# Designing a nanobody against ribosome modulation factor

The target is ribosome modulation factor from Spartinivicinus.

Target sequence: MTKKEAPDQSDTSEMGECSLDDLTNAYQQGYQAGIRTIFNLPPYQHKRLAAAWLAGFDDGLHQYELSISAA

Starting nanobody, numbered sequentially rather than by an antibody scheme: QVQLQESGGGLVQAGGSLRLSCAASGSTSSIRVVGWYRQAPGKLRELVAAIIRGGITQYADSVKGRFTISRDNAKNTVYLQMNSLKAEDTAVYYCNAMTREGYTADLYWGQGTQVTVSS

Folding the sequences together gives this model.
């Protein structure tokens, strides 16, 4: 399994660390997918980035559900 | 932790029907989304249908009007009713669950069940 989510050139996603910016971006991408109900798999091999994306996706889905129940 | 067990796959003639089941066990209250994905040889895995906790569903365009996803909360089971099956529906079908517990979100997969549609 290959991982490439490192913040600098010396790191790979499997062997590198995730910056706070990387985690935030993953969460925001997941959130956008969730609010639009785009049922994609996380586009990350790095486990922490995938988990952040999934958390965002769940929050986005929840926000979508609230928006349609209020209408 | 969630475990998923698929059943209902098999060989069927074109135009026929199958019903897949995805039985969930473990921390089932944490499940937010259940989806069916499929993968044919030489192709990427694709979403077929998904159902979220609130009951909202989504379908791939290729299966709309032929497939129906549904949920029985008492049995912790999600179904995929597949009608008017075509040769292009031949694939391994996978059940997938997304869970959320606090800040932690995870994905769980079943082992897959083969669906083969013969002409």
């Amino acid at each position: 399994m290959t991982k490439k989510e490192a913040p600098d050139q010396s790191d790979t996603s499997e062997m590198g660390e995730c910056s706070l910016d990387d985690l935030t971006n993953a969460y925001q991408q997941g959130y956008q997918a969730g609010i639009r109900t785009i049922f994609n798999l996380p586009p990350y091999q790095h486990k922490r980035l995938a988990a952040a994306w999934l958390a965002g996706f769940d929050d986005g889905l929840h926000q979508y559900e609230l928006s349609i129940s209020a209408a | 932790q969630v475990q998923l067990q698929e059943s209902g796959g098999g060989l069927v003639q074109a135009g026929g029907s199958l019903r897949l089941s995805c039985a969930a066990s473990g921390s089932t209250s944490s499940i937010r989304v259940v989806g069916w994905y499929r993968q044919a040889p030489g192709k990427l895995r694709e979403l077929v249908a998904a159902i979220i906790r609130g009951g909202i569903t989504q379908y791939a365009d290729s299966v709309k009007g032929r497939f129906t996803i549904s949920r029985d909360n008492a049995k912790n089971t999600v179904y995929l009713q597949m009608n008017s099956l075509k040769a292009e529906d031949t694939a391994v079908y996978y059940c997938n669950a997304m869970t959320r517990e606090g800040y932690t979100a995870d994905l769980y997969w079943g082992q897959g069940t083969q669906v083969t549609v013969s002409s």

All structures and outcomes here are computed rather than measured, so real binding may differ.

## 1. Candidate A105L

What happens when A105L enlarges a side chain in the binder's CDR3?

Prediction: The modelled interface deteriorates sharply. Leucine keeps alanine's contacts with target Leu54 and Ala55 and also reaches target Asp58. However, binder Arg32 stops packing against that aspartate, and binder Arg100 loses its hold on target Ala55, suggesting that leucine crowds its neighbours.

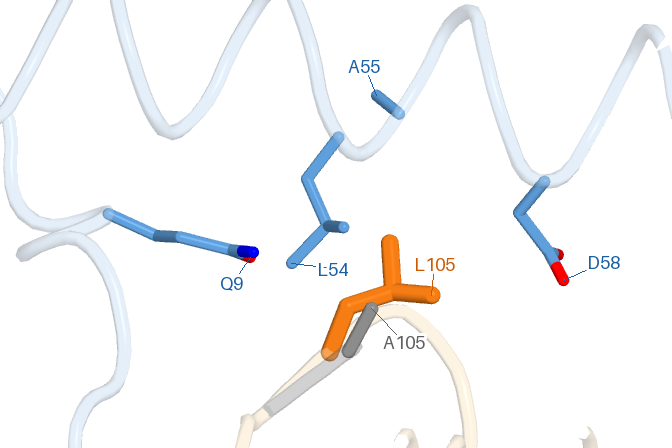
A105L is shown with the old side chain in gray, the new in orange and target Leu54, Ala55 and Asp58 in blue, with the old binder laid onto the new pose. The close-ups each come from a single predicted structure, whose polar contacts are dashed; only those that persist from model to model count as bonds in the text.

## 2. Candidate R32K, I56Y, Q58L

How does R32K in CDR1 combine with I56Y and Q58L in CDR2?

Prediction: The modelled interface deteriorates greatly, and the binder sits differently. Lys32 loses arginine's salt bridge to target Asp58. Tyr56 trades target Tyr64 and Ile68 for Phe39, Leu61 and Glu65, while binder Leu58 adds contact with target Phe57. New contacts need not mean a better design, though no single substitution can be blamed.

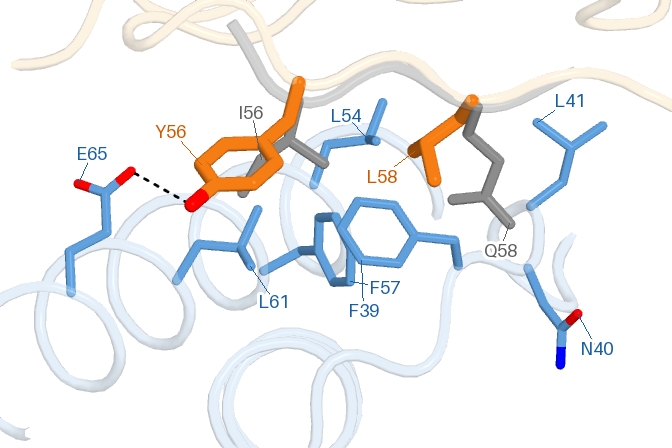
Q58L and I56Y appear near target Phe39, Phe57, Leu61 and Glu65, with the old binder laid onto the new pose.

## 3. Candidate Q58E, R100Y

What follows from Q58E in CDR2 together with R100Y in CDR3?

Prediction: The modelled interface deteriorates severely, and the binder cannot be placed reliably. In the parent sequence, Gln58 rests on target Phe39, and Arg100 forms salt bridges with target Asp58 and Asp59. Removing a positive charge while adding a negative one plausibly suits this acidic helix poorly.

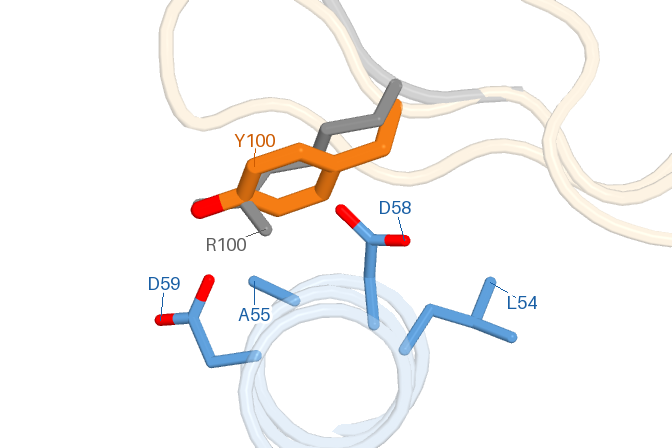
R100Y is laid onto the earlier pose beside target Ala55, Asp58 and Asp59.

## 4. Candidate A50G

Does removing a methyl group from CDR2 with A50G matter?

Prediction: Yes, the modelled interface deteriorates. Binder Ala50 lies against the ring of target Phe39, which glycine hardly reaches. Lost nonpolar packing is the likely cause, perhaps compounded by glycine's flexibility.

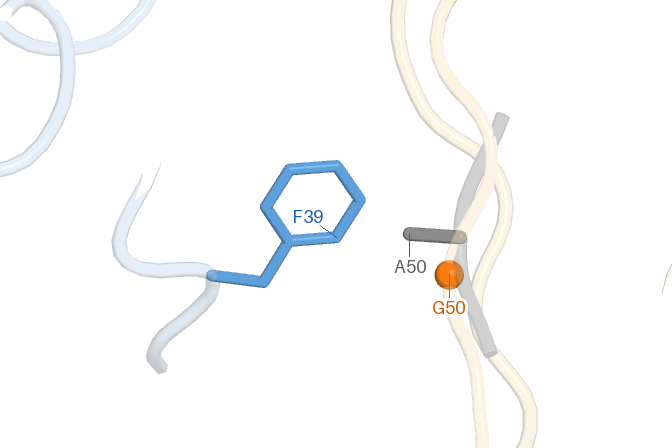
A50G is shown beside target Phe39.

## 5. Candidate I56S, Y103F

How does the binder fare with I56S in CDR2 and Y103F in CDR3?

Prediction: The modelled interface improves, and both substitutions enter the parent sequence. Ser56 only grazes target Tyr64 and Ile68, where isoleucine packed, and binder position 103 remains marginal to target Ala55. Elsewhere, binder Tyr37 gains a hydrogen bond to the backbone of target Phe39, and binder Gln58 meets target Thr37. The benefit may be indirect, and neither substitution can claim it alone.

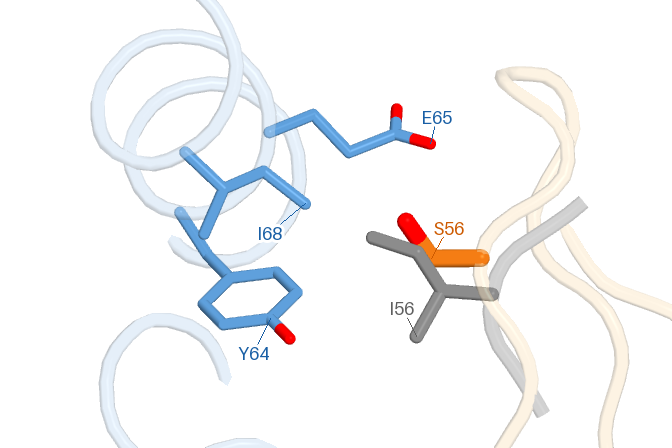
I56S is shown with target Tyr64, Glu65 and Ile68.

## 6. Candidate G54D, Q58R

What do the opposite charges of G54D and Q58R do in CDR2?

Prediction: The modelled interface deteriorates. Binder Gly54 offered a backbone hydrogen bond to target Glu65, whereas aspartate brings a negative charge close to that glutamate. Arg58 keeps glutamine's contacts and adds a hydrogen bond to the backbone of target Thr37, but repulsion between the acids probably outweighs this.

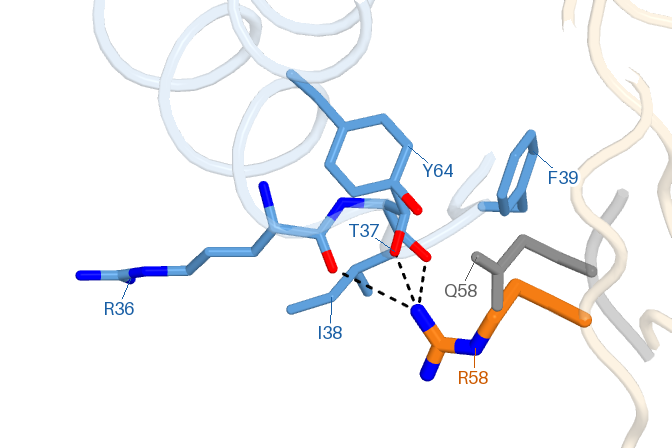
Q58R is shown near target Thr37 and Phe39.

## 7. Candidate R100F, D106E, L107M

How does CDR3 respond to R100F, D106E and L107M?

Prediction: The modelled interface deteriorates drastically, leaving no trustworthy pose. In the parent sequence, Asp106 only brushes target Leu54, while Leu107 packs against target Pro42 and Leu54. Phenylalanine cannot reproduce the salt bridges of binder Arg100, making that loss the leading suspect, as in candidate 3, although neither candidate isolates it.

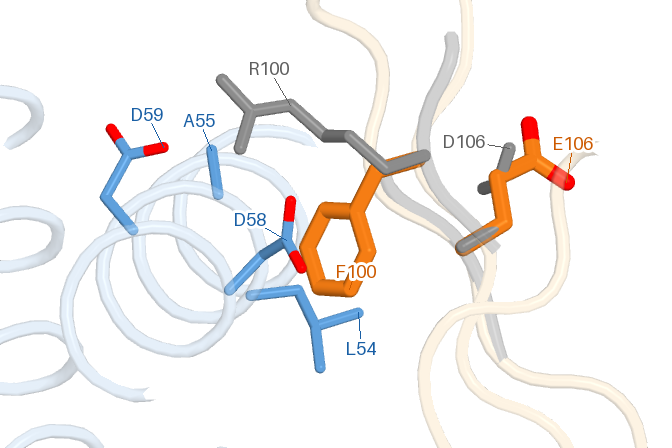
R100F and D106E are laid onto the earlier pose near target Leu54, Ala55, Asp58 and Asp59.

## 8. Candidate M98L

What comes of exchanging one nonpolar CDR3 residue for another with M98L?

Prediction: The modelled interface improves, so Leu98 joins the parent sequence. Like methionine, it touches target Leu54, Phe57 and Asp58. Binder Tyr37 loses its hydrogen bond and binder Leu107 leaves target Pro42, so the contacts do not explain the gain. A branched, less flexible side chain may fit this patch better.

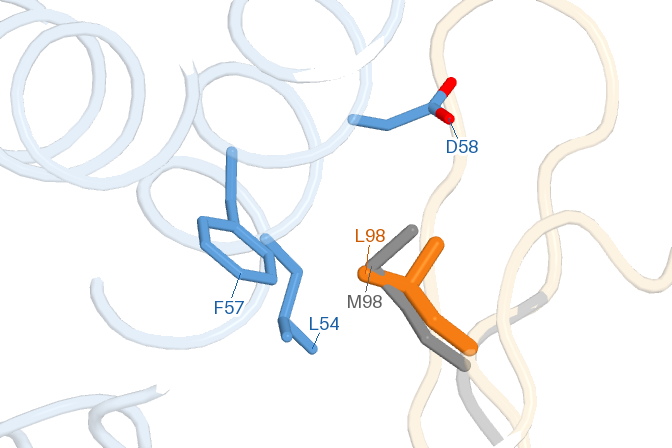
M98L is shown against target Leu54, Phe57 and Asp58.

## 9. Candidate L107Q

What if L107Q makes a CDR3 side chain polar?

Prediction: The modelled interface is essentially unchanged, and the parent sequence keeps leucine. Glutamine preserves the contact with target Leu54 and also reaches target Pro42, so this position apparently need not be strictly hydrophobic.

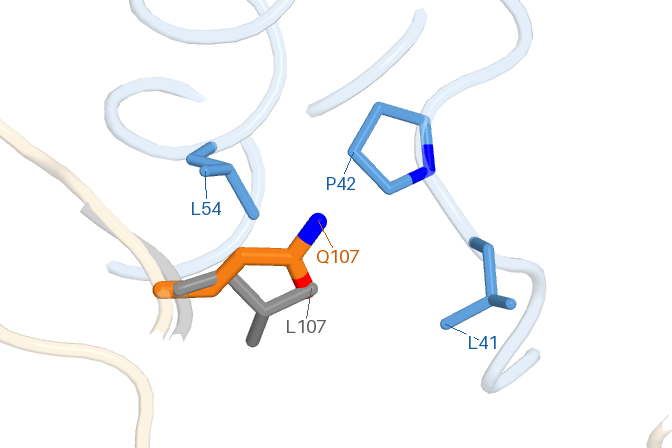
L107Q is shown with target Leu41, Pro42 and Leu54.

## 10. Candidate I52P, L98M, D106E

Where does I52P in CDR2 lead when joined by L98M and D106E in CDR3?

Prediction: The modelled interface deteriorates. Pro52 retains target Phe39 and Leu61 but gives up Tyr64 and Glu65, and binder Gly54 and Gly55 lose their backbone hydrogen bonds to that glutamate. Proline may reshape the loop. Binder positions 98 and 106 keep their contacts, but restoring methionine reverses an earlier gain and could also contribute.

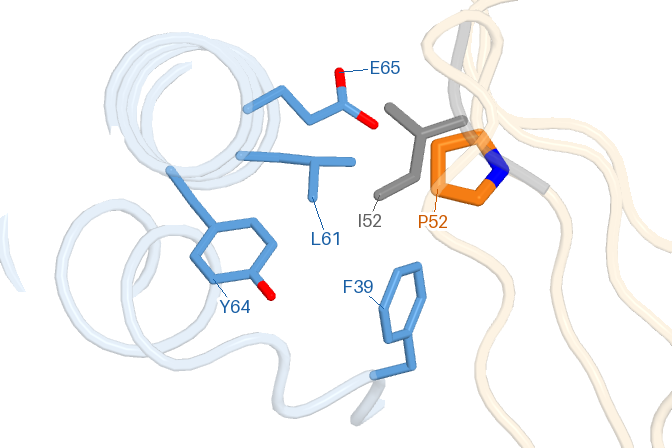
I52P is shown among target Phe39, Leu61, Tyr64 and Glu65.

## 11. Candidate R53K, Q58D, D106E

What is the effect of R53K and Q58D in CDR2, plus D106E in CDR3?

Prediction: The modelled interface deteriorates markedly. The shorter aspartate at binder position 58 still touches target Phe39 but loses Thr37, and binder Gly55 and Ser56 stop hydrogen bonding to target Glu65. Binder positions 53 and 106 have little contact before or after, which points tentatively to Q58D.

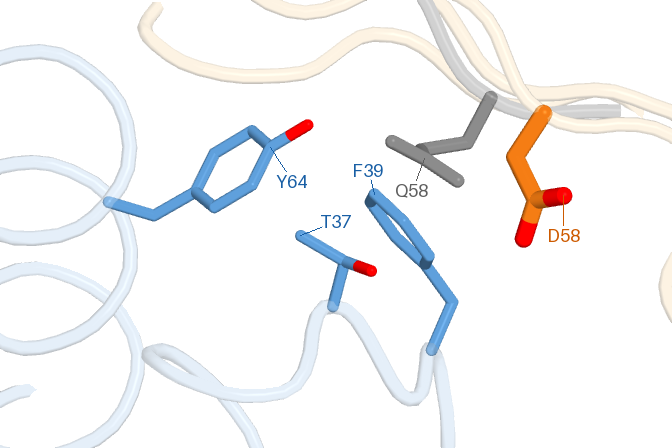
Q58D is shown near target Thr37, Phe39 and Tyr64.

## 12. Candidate A50Y, I52R, S56Y

What happens when A50Y, I52R and S56Y add bulk to CDR2?

Prediction: The modelled interface deteriorates steeply. Tyr50 extends beyond target Phe39 to Phe57 and Leu61, and Arg52 forms salt bridges with target Asp58 and Glu65. Yet binder positions 54 to 56 lose their hydrogen bonds to that glutamate, and binder Val33 leaves target Phe39. The larger side chains seem to displace the existing fit.

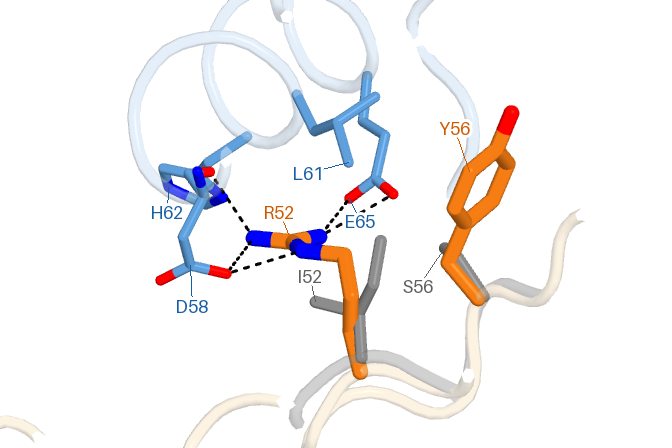
I52R and S56Y appear with target Asp58, Leu61, His62 and Glu65, with the old binder laid onto the new pose.

## 13. Candidate A50P

How does A50P alone affect the start of CDR2?

Prediction: The modelled interface holds steady, and the parent sequence stays as it is. Proline covers target Phe39 as alanine did. Binder Gln58 gains hydrogen bonds to target Thr37 while binder Gly55 and Ser56 lose theirs to target Glu65, changes that may roughly cancel.

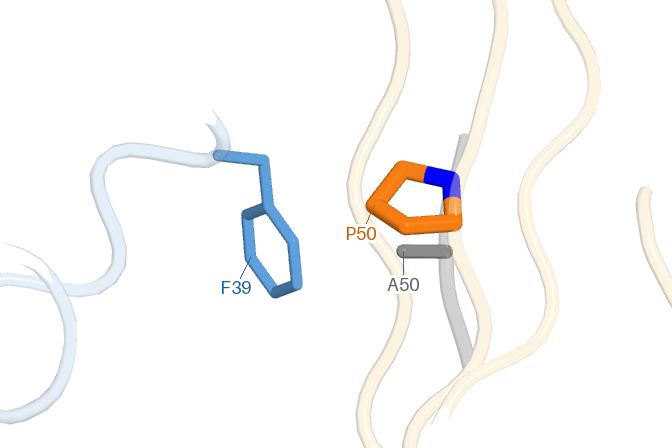
A50P is shown beside target Phe39.

## 14. Candidate I52S, S56I

What if I52S and S56I make two CDR2 residues trade places?

Prediction: Overall, the modelled interface stays about level, and the swap is not kept. Ser52 gives up some of isoleucine's packing but hydrogen bonds to target Glu65. Ile56 loses serine's bonds to that glutamate while spreading across target Thr37, Phe39, Leu61 and Tyr64. The positions appear to exchange polar and packing roles.

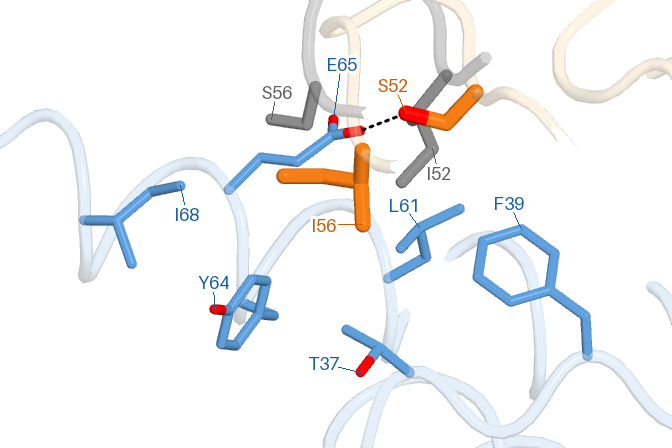
S56I and I52S are shown with target Thr37, Phe39, Leu61, Tyr64 and Glu65.

## 15. Candidate S56D, L107D

How do S56D in CDR2 and L107D in CDR3 suit this surface?

Prediction: The modelled interface deteriorates heavily, and the pose shifts. Asp56 touches target Phe39 instead of bonding to Glu65, and Asp107 loses target Leu54 without finding a stable partner. Repulsion from the acidic helix and lost packing are both plausible causes.

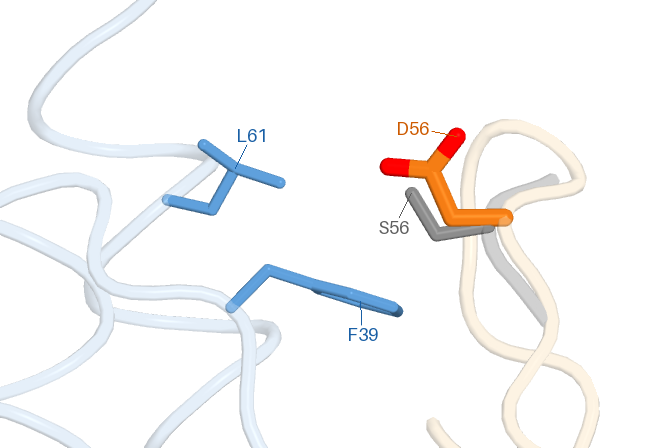
S56D appears near target Phe39 and Leu61, with the old binder laid onto the new pose.

## 16. Candidate A50P, I52S, L98I

What results from A50P and I52S in CDR2 alongside L98I in CDR3?

Prediction: The modelled interface improves, and all three substitutions are kept. Pro50 stays on target Phe39, Ser52 replaces packing with a hydrogen bond to target Glu65, and Ile98 holds target Leu54 and Phe57 while releasing Asp58. Binder Gln58 gains hydrogen bonds to target Thr37. The CDR2 backbone no longer bonds to target Glu65, but the side chains of binder Ser52 and Ser56 both do, which may compensate. Credit belongs to the combination.

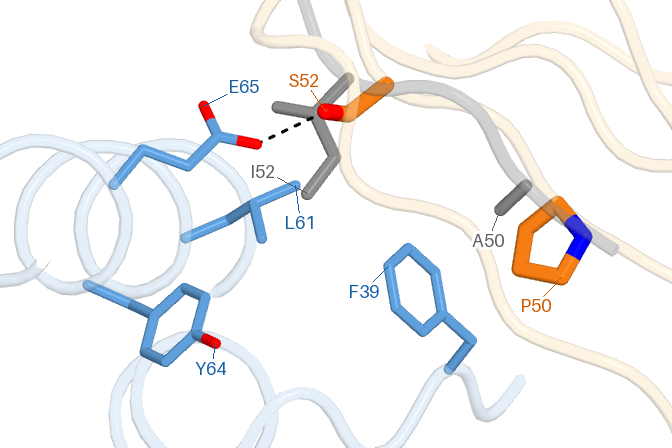
I52S and A50P are shown with target Phe39, Leu61, Tyr64 and Glu65.

## What this target wants from a binder

Candidate 16 is the best design overall, carrying A50P, I52S, I56S, M98I and Y103F relative to the start. Its modelled interface is greatly improved and confidently predicted.

Final sequence: QVQLQESGGGLVQAGGSLRLSCAASGSTSSIRVVGWYRQAPGKLRELVAPISRGGSTQYADSVKGRFTISRDNAKNTVYLQMNSLKAEDTAVYYCNAITREGFTADLYWGQGTQVTVSS

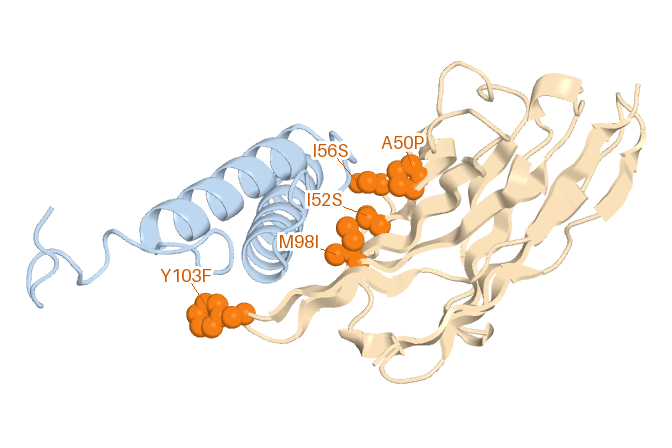
The final complex shows the target in pale blue and the binder in pale orange, with side chains that differ from the start as orange spheres.

The predictions favor compact nonpolar cover for the target's loop. Binder Val33, Leu47 and Pro50 surround target Phe39, while framework Tyr37 and Trp109 meet target Leu41. Alanine also serves at position 50. Against target Leu54 and Phe57, binder position 98 does best with a branched hydrophobic residue: leucine, or isoleucine in the final combination.

They also favor partners for the target's polar groups. Binder Arg100 pairs with target Asp58 and Asp59, with binder Arg32 alongside. Small hydrogen bond donors at binder positions 52 and 56 engage target Glu65, and binder Gln58 bonds to target Thr37.

The predictions disfavor glycine at binder position 50, leucine in place of the small Ala105, and several bulky CDR2 residues at once. Every candidate that removes Arg100 or adds an acid to CDR2 also fares worse, although those substitutions always come with others.